Student: The target is a winged helix-turn-helix domain-containing protein from Bacillota.

Its sequence: MRTIQDILKIDDHYQLDINRQLLLKNGFSIGLSRIECRILYYLALHLGRPVPSEQIVAYVWGDESYISKQSLYVYINRVRKHLEDDPKHPKHLLTIHGFGYILALHGTAEGS

The starting minibinder: MSEEAEELIDILYDRREEFLEDIENEELISDENIEELKEILEKLKEIFIKEGYDPYDIQSPYSYLDYVEFVEFMVEAKKKQ

Predicted starting complex, target first:
């Protein structure tokens, strides 16, 4: 079995180069901050499944303080500006109010 | 989506972008701005319901719940000032 170094495939149009902190979107590279990359990576590991905010915070910052949730909100919206075609109307990184977030790939390679 | 709903979303989005920059600069958060945004959210919710959308449905392609969380974030951030 081979490991694919540096690249996590999210779907056919989006890949994440973890070591270089790049979102590969439709063949273009978009730079991410360290925190943005960690958030997107973690959500991609749970692709299609809601992830509680507390769990994301614990992964990225190692605690669940109010400050960390405020930071999560800031970075979620920064990730959306890179990921979404229109961040005013996100289609992939969706809020589940009072719970957390889901990374959803409408029109995935599964064709469903 | 109606033109009215899109105008309200544009306002909420622009205000959020301004707020996220302002909080990094430790700007004071106004009660008047919070109340204005709550009114916009209520109008947006009413439009969604009128147009047959459930504003609490996570499968909605619109960001209503995310803007609710934006205003909740402002309220919590103001408490720390």
């Amino acid at each position: 079995m081979r490991t694919i170094q540096d690249i996590l495939k999210i779907d056919d149009h989006y890949q994440l180069d973890i070591n270089r902190q790049l979102l590969l979107k439709n063949g273009f590279s978009i730079g991410l901050s360290r925190i943005e990359c960690r958030i997107l990576y973690y959500l991609a590991l749970h692709l299609g499944r809601p992830v509680p905010s507390e769990q994301i915070v614990a992964y990225v910052w190692g605690d669940e303080s109010y400050i960390s949730k405020q930071s999560l909100y800031v970075y979620i919206n920064r990730v959306r500006k890179h990921l979404e075609d229109d961040p005013k109307h996100p289609k992939h990184l969706l809020t589940i109010h009072g719970f957390g977030y889901i990374l959803a790939l409408h029109g995935t390679a599964e064709g469903s | 989506m109606s033109e009215e709903a899109e105008e309200l979303i544009d306002i909420l989005y622009d205000r959020r972008e301004e707020f996220l920059e302002d909080i990094e600069n430790e700007e004071l958060i106004s009660d008047e701005n919070i109340e204005e945004l709550k009114e916009i959210l209520e109008k947006l919710k009413e439009i969604f319901i009128k147009e047959g959308y459930d504003p609490y449905d996570i499968q909605s392609p619109y960001s209503y719940l995310d803007y609710v969380e934006f205003v909740e974030f402002m309220v919590e951030a103001k408490k720390k000032q």

Where do they meet?

Tutor: The site spans a target helix bearing Tyr73, Arg78, Arg80 and Lys81, a loop from Pro87 to Pro90, and the strands around His97. The binder covers it with its first and third helices and a loop. All structures and binding outcomes here are computed predictions, not measurements.

Student: What does the first step, p.Tyr13Val/p.Leu65Lys/p.Glu76Met/p.Lys80Ile, do to the binder?

Tutor: Computed binding goes down sharply. Tyr13 originally rests against target Pro87 and Lys88, and Leu65 against target His97. Disturbing these may matter, but the variant cannot be placed reliably, and no single change can be blamed.

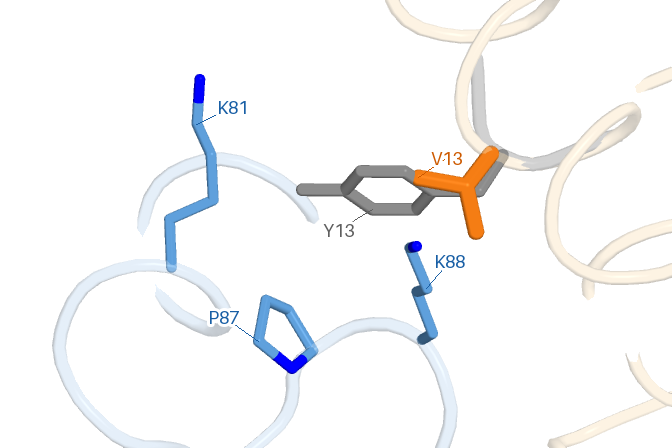
p.Tyr13Val overlaid on the starting pose, with the old side chain gray, the new orange, and target Lys81, Pro87 and Lys88 blue. Dashes in these pictures mark polar contacts in a single prediction; the text goes by what most predictions agree on, which may be fewer bonds.

Student: And p.Glu76Lys?

Tutor: Predicted binding stays about level, so the start remains the baseline. Glu76 only grazes target Gln70 and lysine finds no lasting partner, which may explain why reversing the charge matters little.

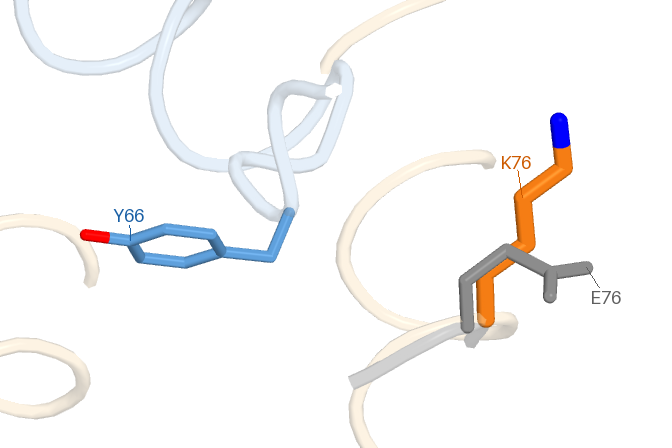
p.Glu76Lys with target Tyr66.

Student: What about p.Tyr56Asp?

Tutor: It is computed to be favorable and becomes the baseline. Neither residue at this loop position keeps in touch with the target, so contacts don't explain the gain.

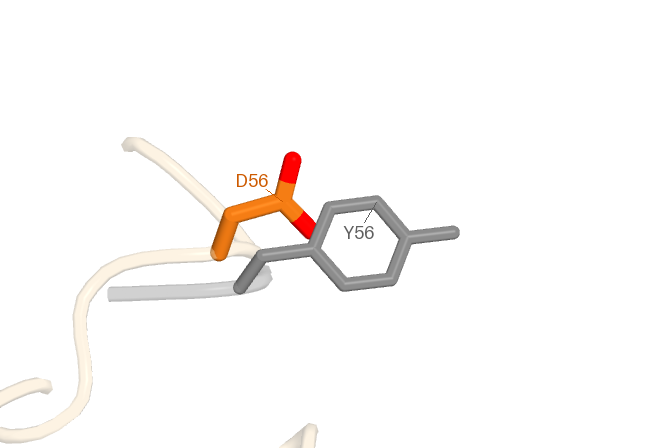
p.Tyr56Asp, with no target residue close enough to show.

Student: How does p.Met1Leu/p.Leu65Val/p.Phe73Arg/p.Ala77Gly fare?

Tutor: The modelled interaction gets weaker. Binder position 1 loses target His89, while Val65 still meets target His97. Arg73 keeps phenylalanine's backbone hydrogen bond and its contact with target Tyr73, but not its packing against target Lys69 and Gln70. A positive charge may suit that lysine's neighborhood poorly, though this change isn't isolated.

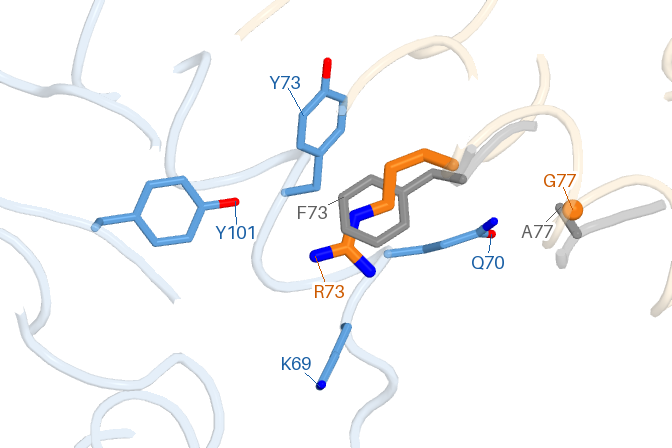
p.Phe73Arg/p.Ala77Gly with target Lys69, Gln70, Tyr73 and Tyr101.

Student: What comes of p.Glu17Ser/p.Tyr62Trp/p.Glu69Asp/p.Ala77Lys?

Tutor: It is predicted to bind far worse, with no dependable arrangement on the target. It removes Glu17, which forms a salt bridge with target Lys81, and shortens Glu69, which lies against target Thr95 and His97. Either could contribute.

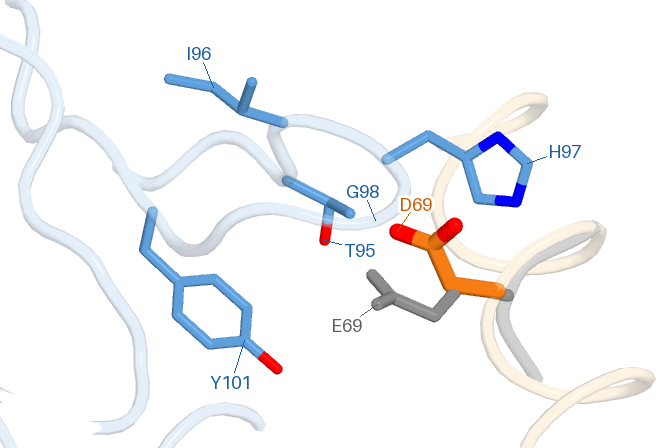
p.Glu69Asp overlaid on the baseline pose, near target Thr95, His97 and Tyr101.

Student: And p.Glu17Val/p.Ser63His/p.Leu65Asn/p.Tyr67Phe?

Tutor: That is computed to be strongly unfavorable, and its new contacts are uncertain. The acid facing target Lys81 goes again, while Ser63, beside target Pro90, grows bulkier and Leu65, against target His97, turns polar.

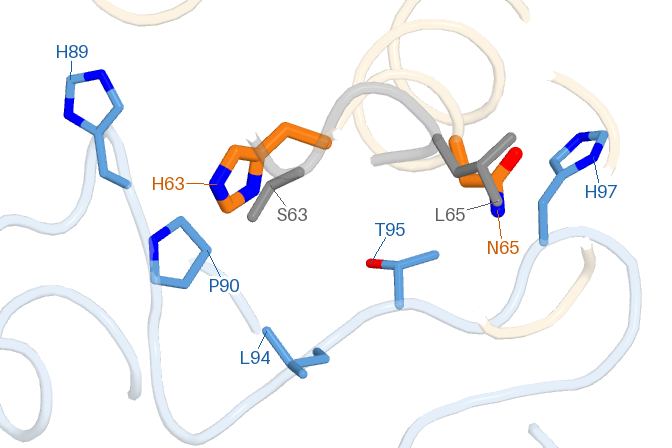
p.Ser63His/p.Leu65Asn with target His89, Pro90 and His97.

Student: What does p.Tyr67Phe do alone?

Tutor: Computed binding goes down. Tyr67, in the third helix, hydrogen-bonds to the backbone of target Lys88, whereas phenylalanine lacks the hydroxyl and holds no contact. Binder Ser63 picks up a bond to that backbone, apparently without making up the loss.

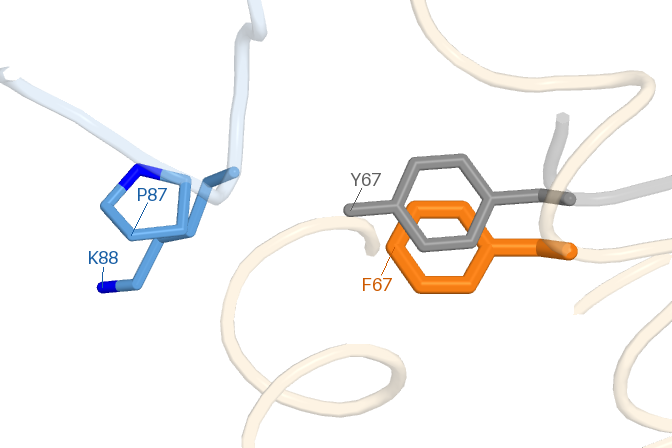
p.Tyr67Phe with target Pro87 and Lys88.

Student: What about p.Ile58Tyr/p.Val68Leu/p.Glu72Asp/p.Phe73Val?

Tutor: The modelled interaction gets stronger, and all four join the baseline. In the binder's loop, Ile58 reaches only target Ile96, while Tyr58 also covers target Leu94 and Ile102, plausibly a better fit to this hydrophobic patch. Leu68 and Asp72 retain target His97, and Val73 still meets target Gln70 and Tyr73. The credit belongs to the set.

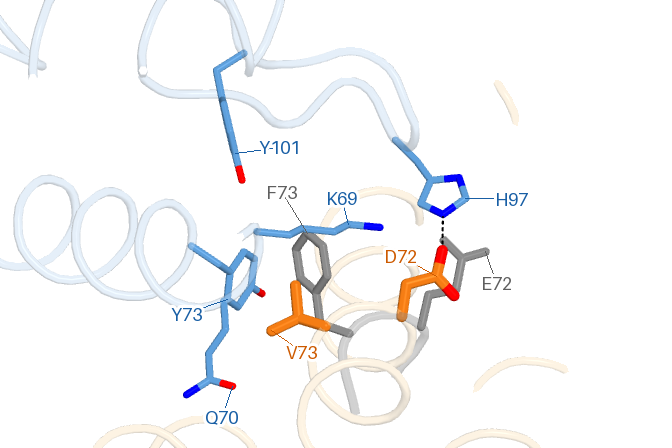
p.Glu72Asp/p.Phe73Val with target Gln70, Tyr73 and His97.

Student: And p.Phe70Leu?

Tutor: Computed binding hardly moves, so the baseline stays. Leucine leans on target Tyr73 as phenylalanine does, suggesting that this third-helix position needs no ring.

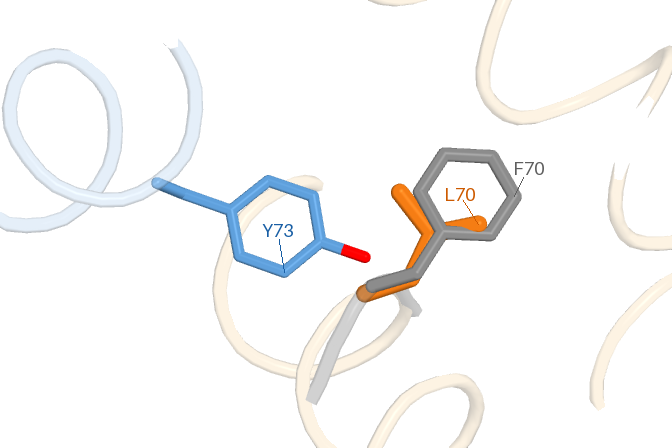
p.Phe70Leu with target Tyr73.

Student: What happens in the step p.Glu6Lys/p.Leu65Thr/p.Glu69Thr/p.Phe70Gly?

Tutor: It is predicted to bind about equally and isn't kept. Lys6 loses a hydrogen bond to target His89, Thr69 loses a salt bridge to target Lys69, and Gly70 scarcely reaches target Tyr73. Perhaps in compensation, Thr65 bonds to the backbone of target Thr95, and binder Phe19 and Leu20 settle against target Tyr73.

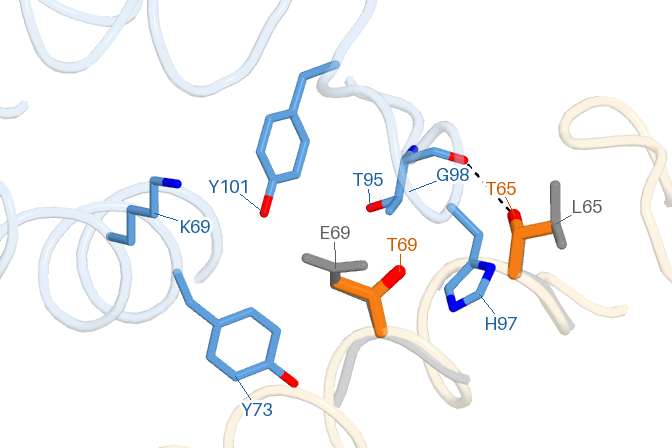
p.Leu65Thr/p.Glu69Thr with target Lys69, Tyr73, Thr95 and His97.

Student: How about p.Ile23Ser/p.Tyr58Phe/p.Asp66Ile/p.Lys80Gly?

Tutor: This is computed to be unfavorable. Asp66, in the third helix, forms a salt bridge with target Arg80 and hydrogen bonds with target Tyr73 and Thr95; isoleucine just touches target Pro90. Ser23 also gives up target Gln70 and Val74, and Phe58 loses target Leu94, so the cost may be shared.

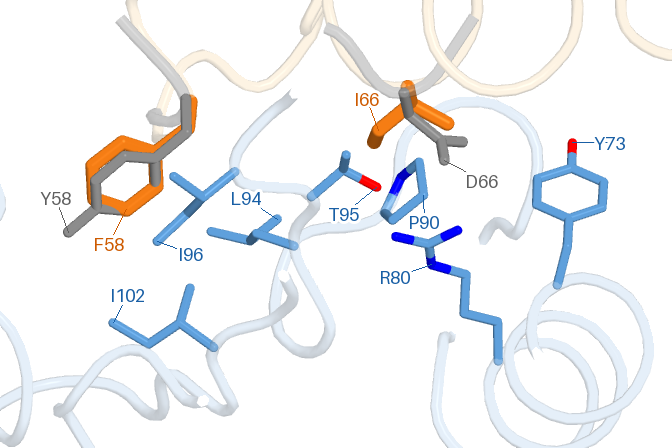
p.Tyr58Phe/p.Asp66Ile with target Arg80, Pro90, Leu94 and Ile96.

Student: And p.Glu17Asp/p.Glu24Arg/p.Ser63Pro/p.Phe70Leu?

Tutor: The modelled interaction gets much weaker, leaving no trustworthy placement. In the baseline, Glu17 and Glu24 pair with target Lys81 and Arg78. Shortening one acid and reversing the other's charge could break both pairs, and proline may distort the binder's loop.

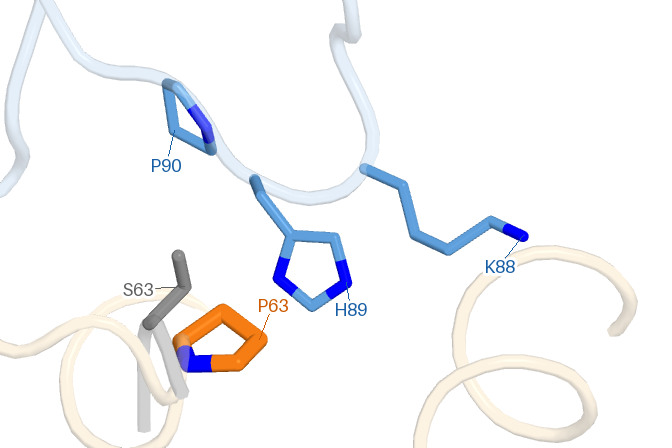
p.Ser63Pro overlaid on the baseline pose, near target Lys88, His89 and Pro90.

Student: What does p.Asp66Met do?

Tutor: The design is predicted to bind worse. Methionine keeps the backbone hydrogen bond with target Tyr73 and lies against target Arg80 and Pro90. That packing apparently fails to repay aspartate's salt bridge and other hydrogen bonds in this setting.

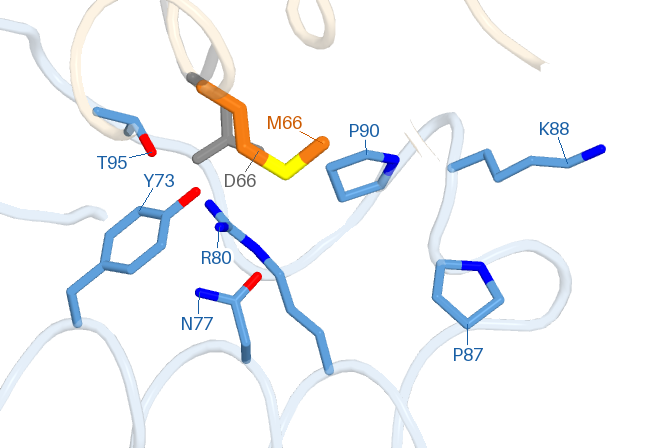
p.Asp66Met with target Tyr73, Arg80, Pro90 and Thr95.

Student: And p.Tyr13Trp?

Tutor: The modelled interaction is essentially unchanged, and Tyr13 stays. Either ring on the first helix covers target Pro87 and Lys88, so extra size seems to add little.

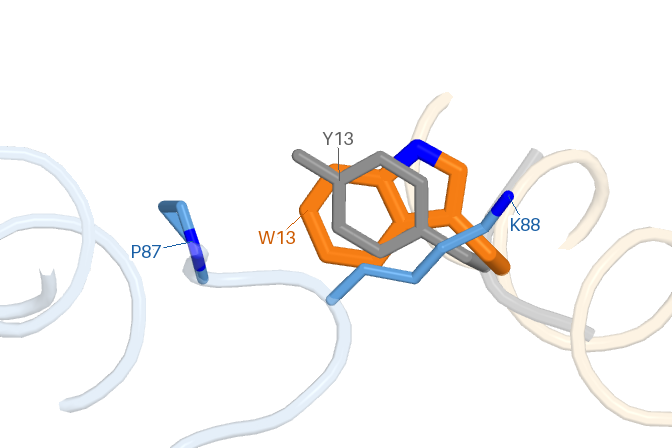
p.Tyr13Trp with target Pro87 and Lys88.

Student: What about p.Arg16His/p.Gln59Tyr/p.Asp66Met/p.Phe70Leu?

Tutor: Computed binding goes up, making this the baseline. His16 keeps contact with target Tyr73 and Asn77 without placing arginine's positive charge beside target Arg80. Tyr59 packs against target Leu94, which glutamine only brushes. Alone, Met66 is computed to be unfavorable and Leu70 neutral, so the gain presumably involves the other two or the combination. Perhaps Asp66 matters less once Arg16 no longer adds positive charge nearby.

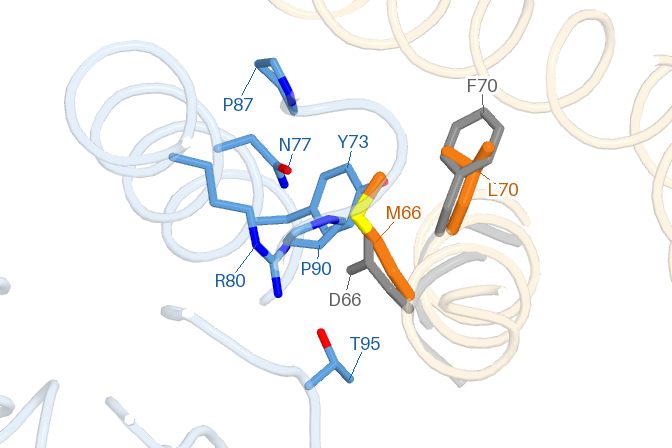
p.Asp66Met/p.Phe70Leu with target Tyr73, Arg80 and Pro90.

Student: And p.Phe19Trp/p.Tyr58Leu/p.Pro61Ser/p.Leu65Asp?

Tutor: It is predicted to bind worse, so the baseline stands. Trp19 loses target Tyr73, Leu58 loses target Ile96 and Ile102, and binder Tyr59 leaves target Leu94. Asp65 adds a hydrogen bond to the backbone of target His97, but the lost packing probably outweighs it.

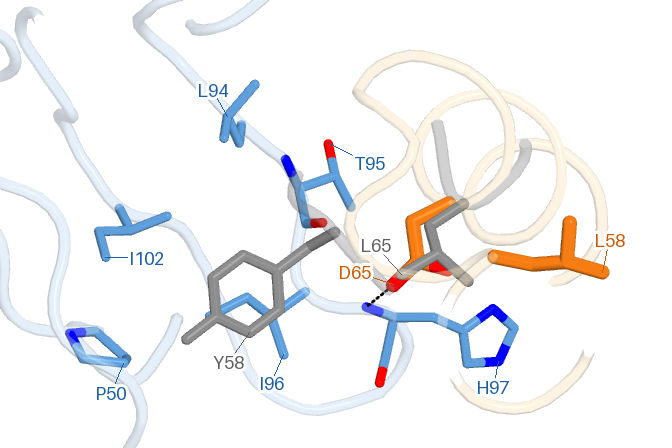
p.Tyr58Leu/p.Leu65Asp with target Leu94, Ile96, His97 and Ile102.

Student: Which design is best overall?

Tutor: The one carrying p.Arg16His/p.Tyr56Asp/p.Ile58Tyr/p.Gln59Tyr/p.Asp66Met/p.Val68Leu/p.Phe70Leu/p.Glu72Asp/p.Phe73Val. It is predicted to bind far better than the start, with a confidently modelled interface.

Its sequence: MSEEAEELIDILYDRHEEFLEDIENEELISDENIEELKEILEKLKEIFIKEGYDPDDYYSPYSYLMYLELVDVMVEAKKKQ

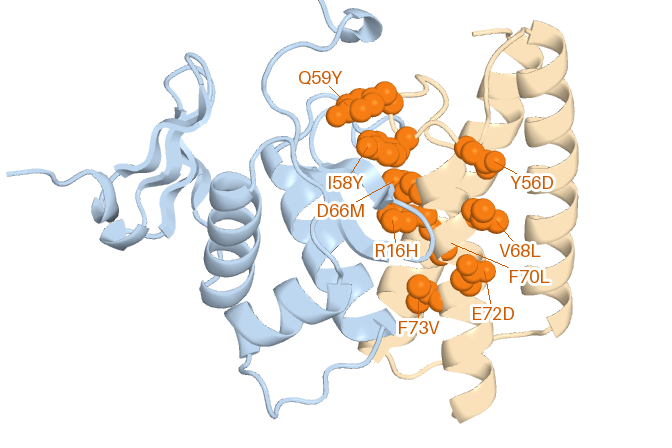
The whole final complex, with the target pale blue, the binder pale orange, and side chains that differ from the start as orange spheres.

Student: So what does this target want from a binder?

Tutor: The predictions favor acids along the first helix, with Asp10, Glu17 and Glu24 facing target Lys88, Lys81 and Arg78. Binder His16 and the nonpolar Phe19, Leu20, Leu70 and Val73 surround target Tyr73, though position 70 seems tolerant. The target's loop suits a ring at binder position 13 and the hydroxyl of binder Tyr67.

Judging from combined changes, the predictions also favor aromatic residues at binder positions 58 and 59 over the target's hydrophobic strands. Binder Leu65, Leu68 and Asp72 hold target His97, while binder Glu69 hydrogen-bonds to target Thr95 and Tyr101. Binder position 66 depends on context: aspartate is preferred alongside Arg16, and methionine is carried only together with His16, Tyr59 and Leu70.

They argue against removing the Tyr67 hydroxyl and, less conclusively, against altering Glu17 or Glu24, shrinking Tyr58, or bringing positive charge close to the target's lysines and arginines.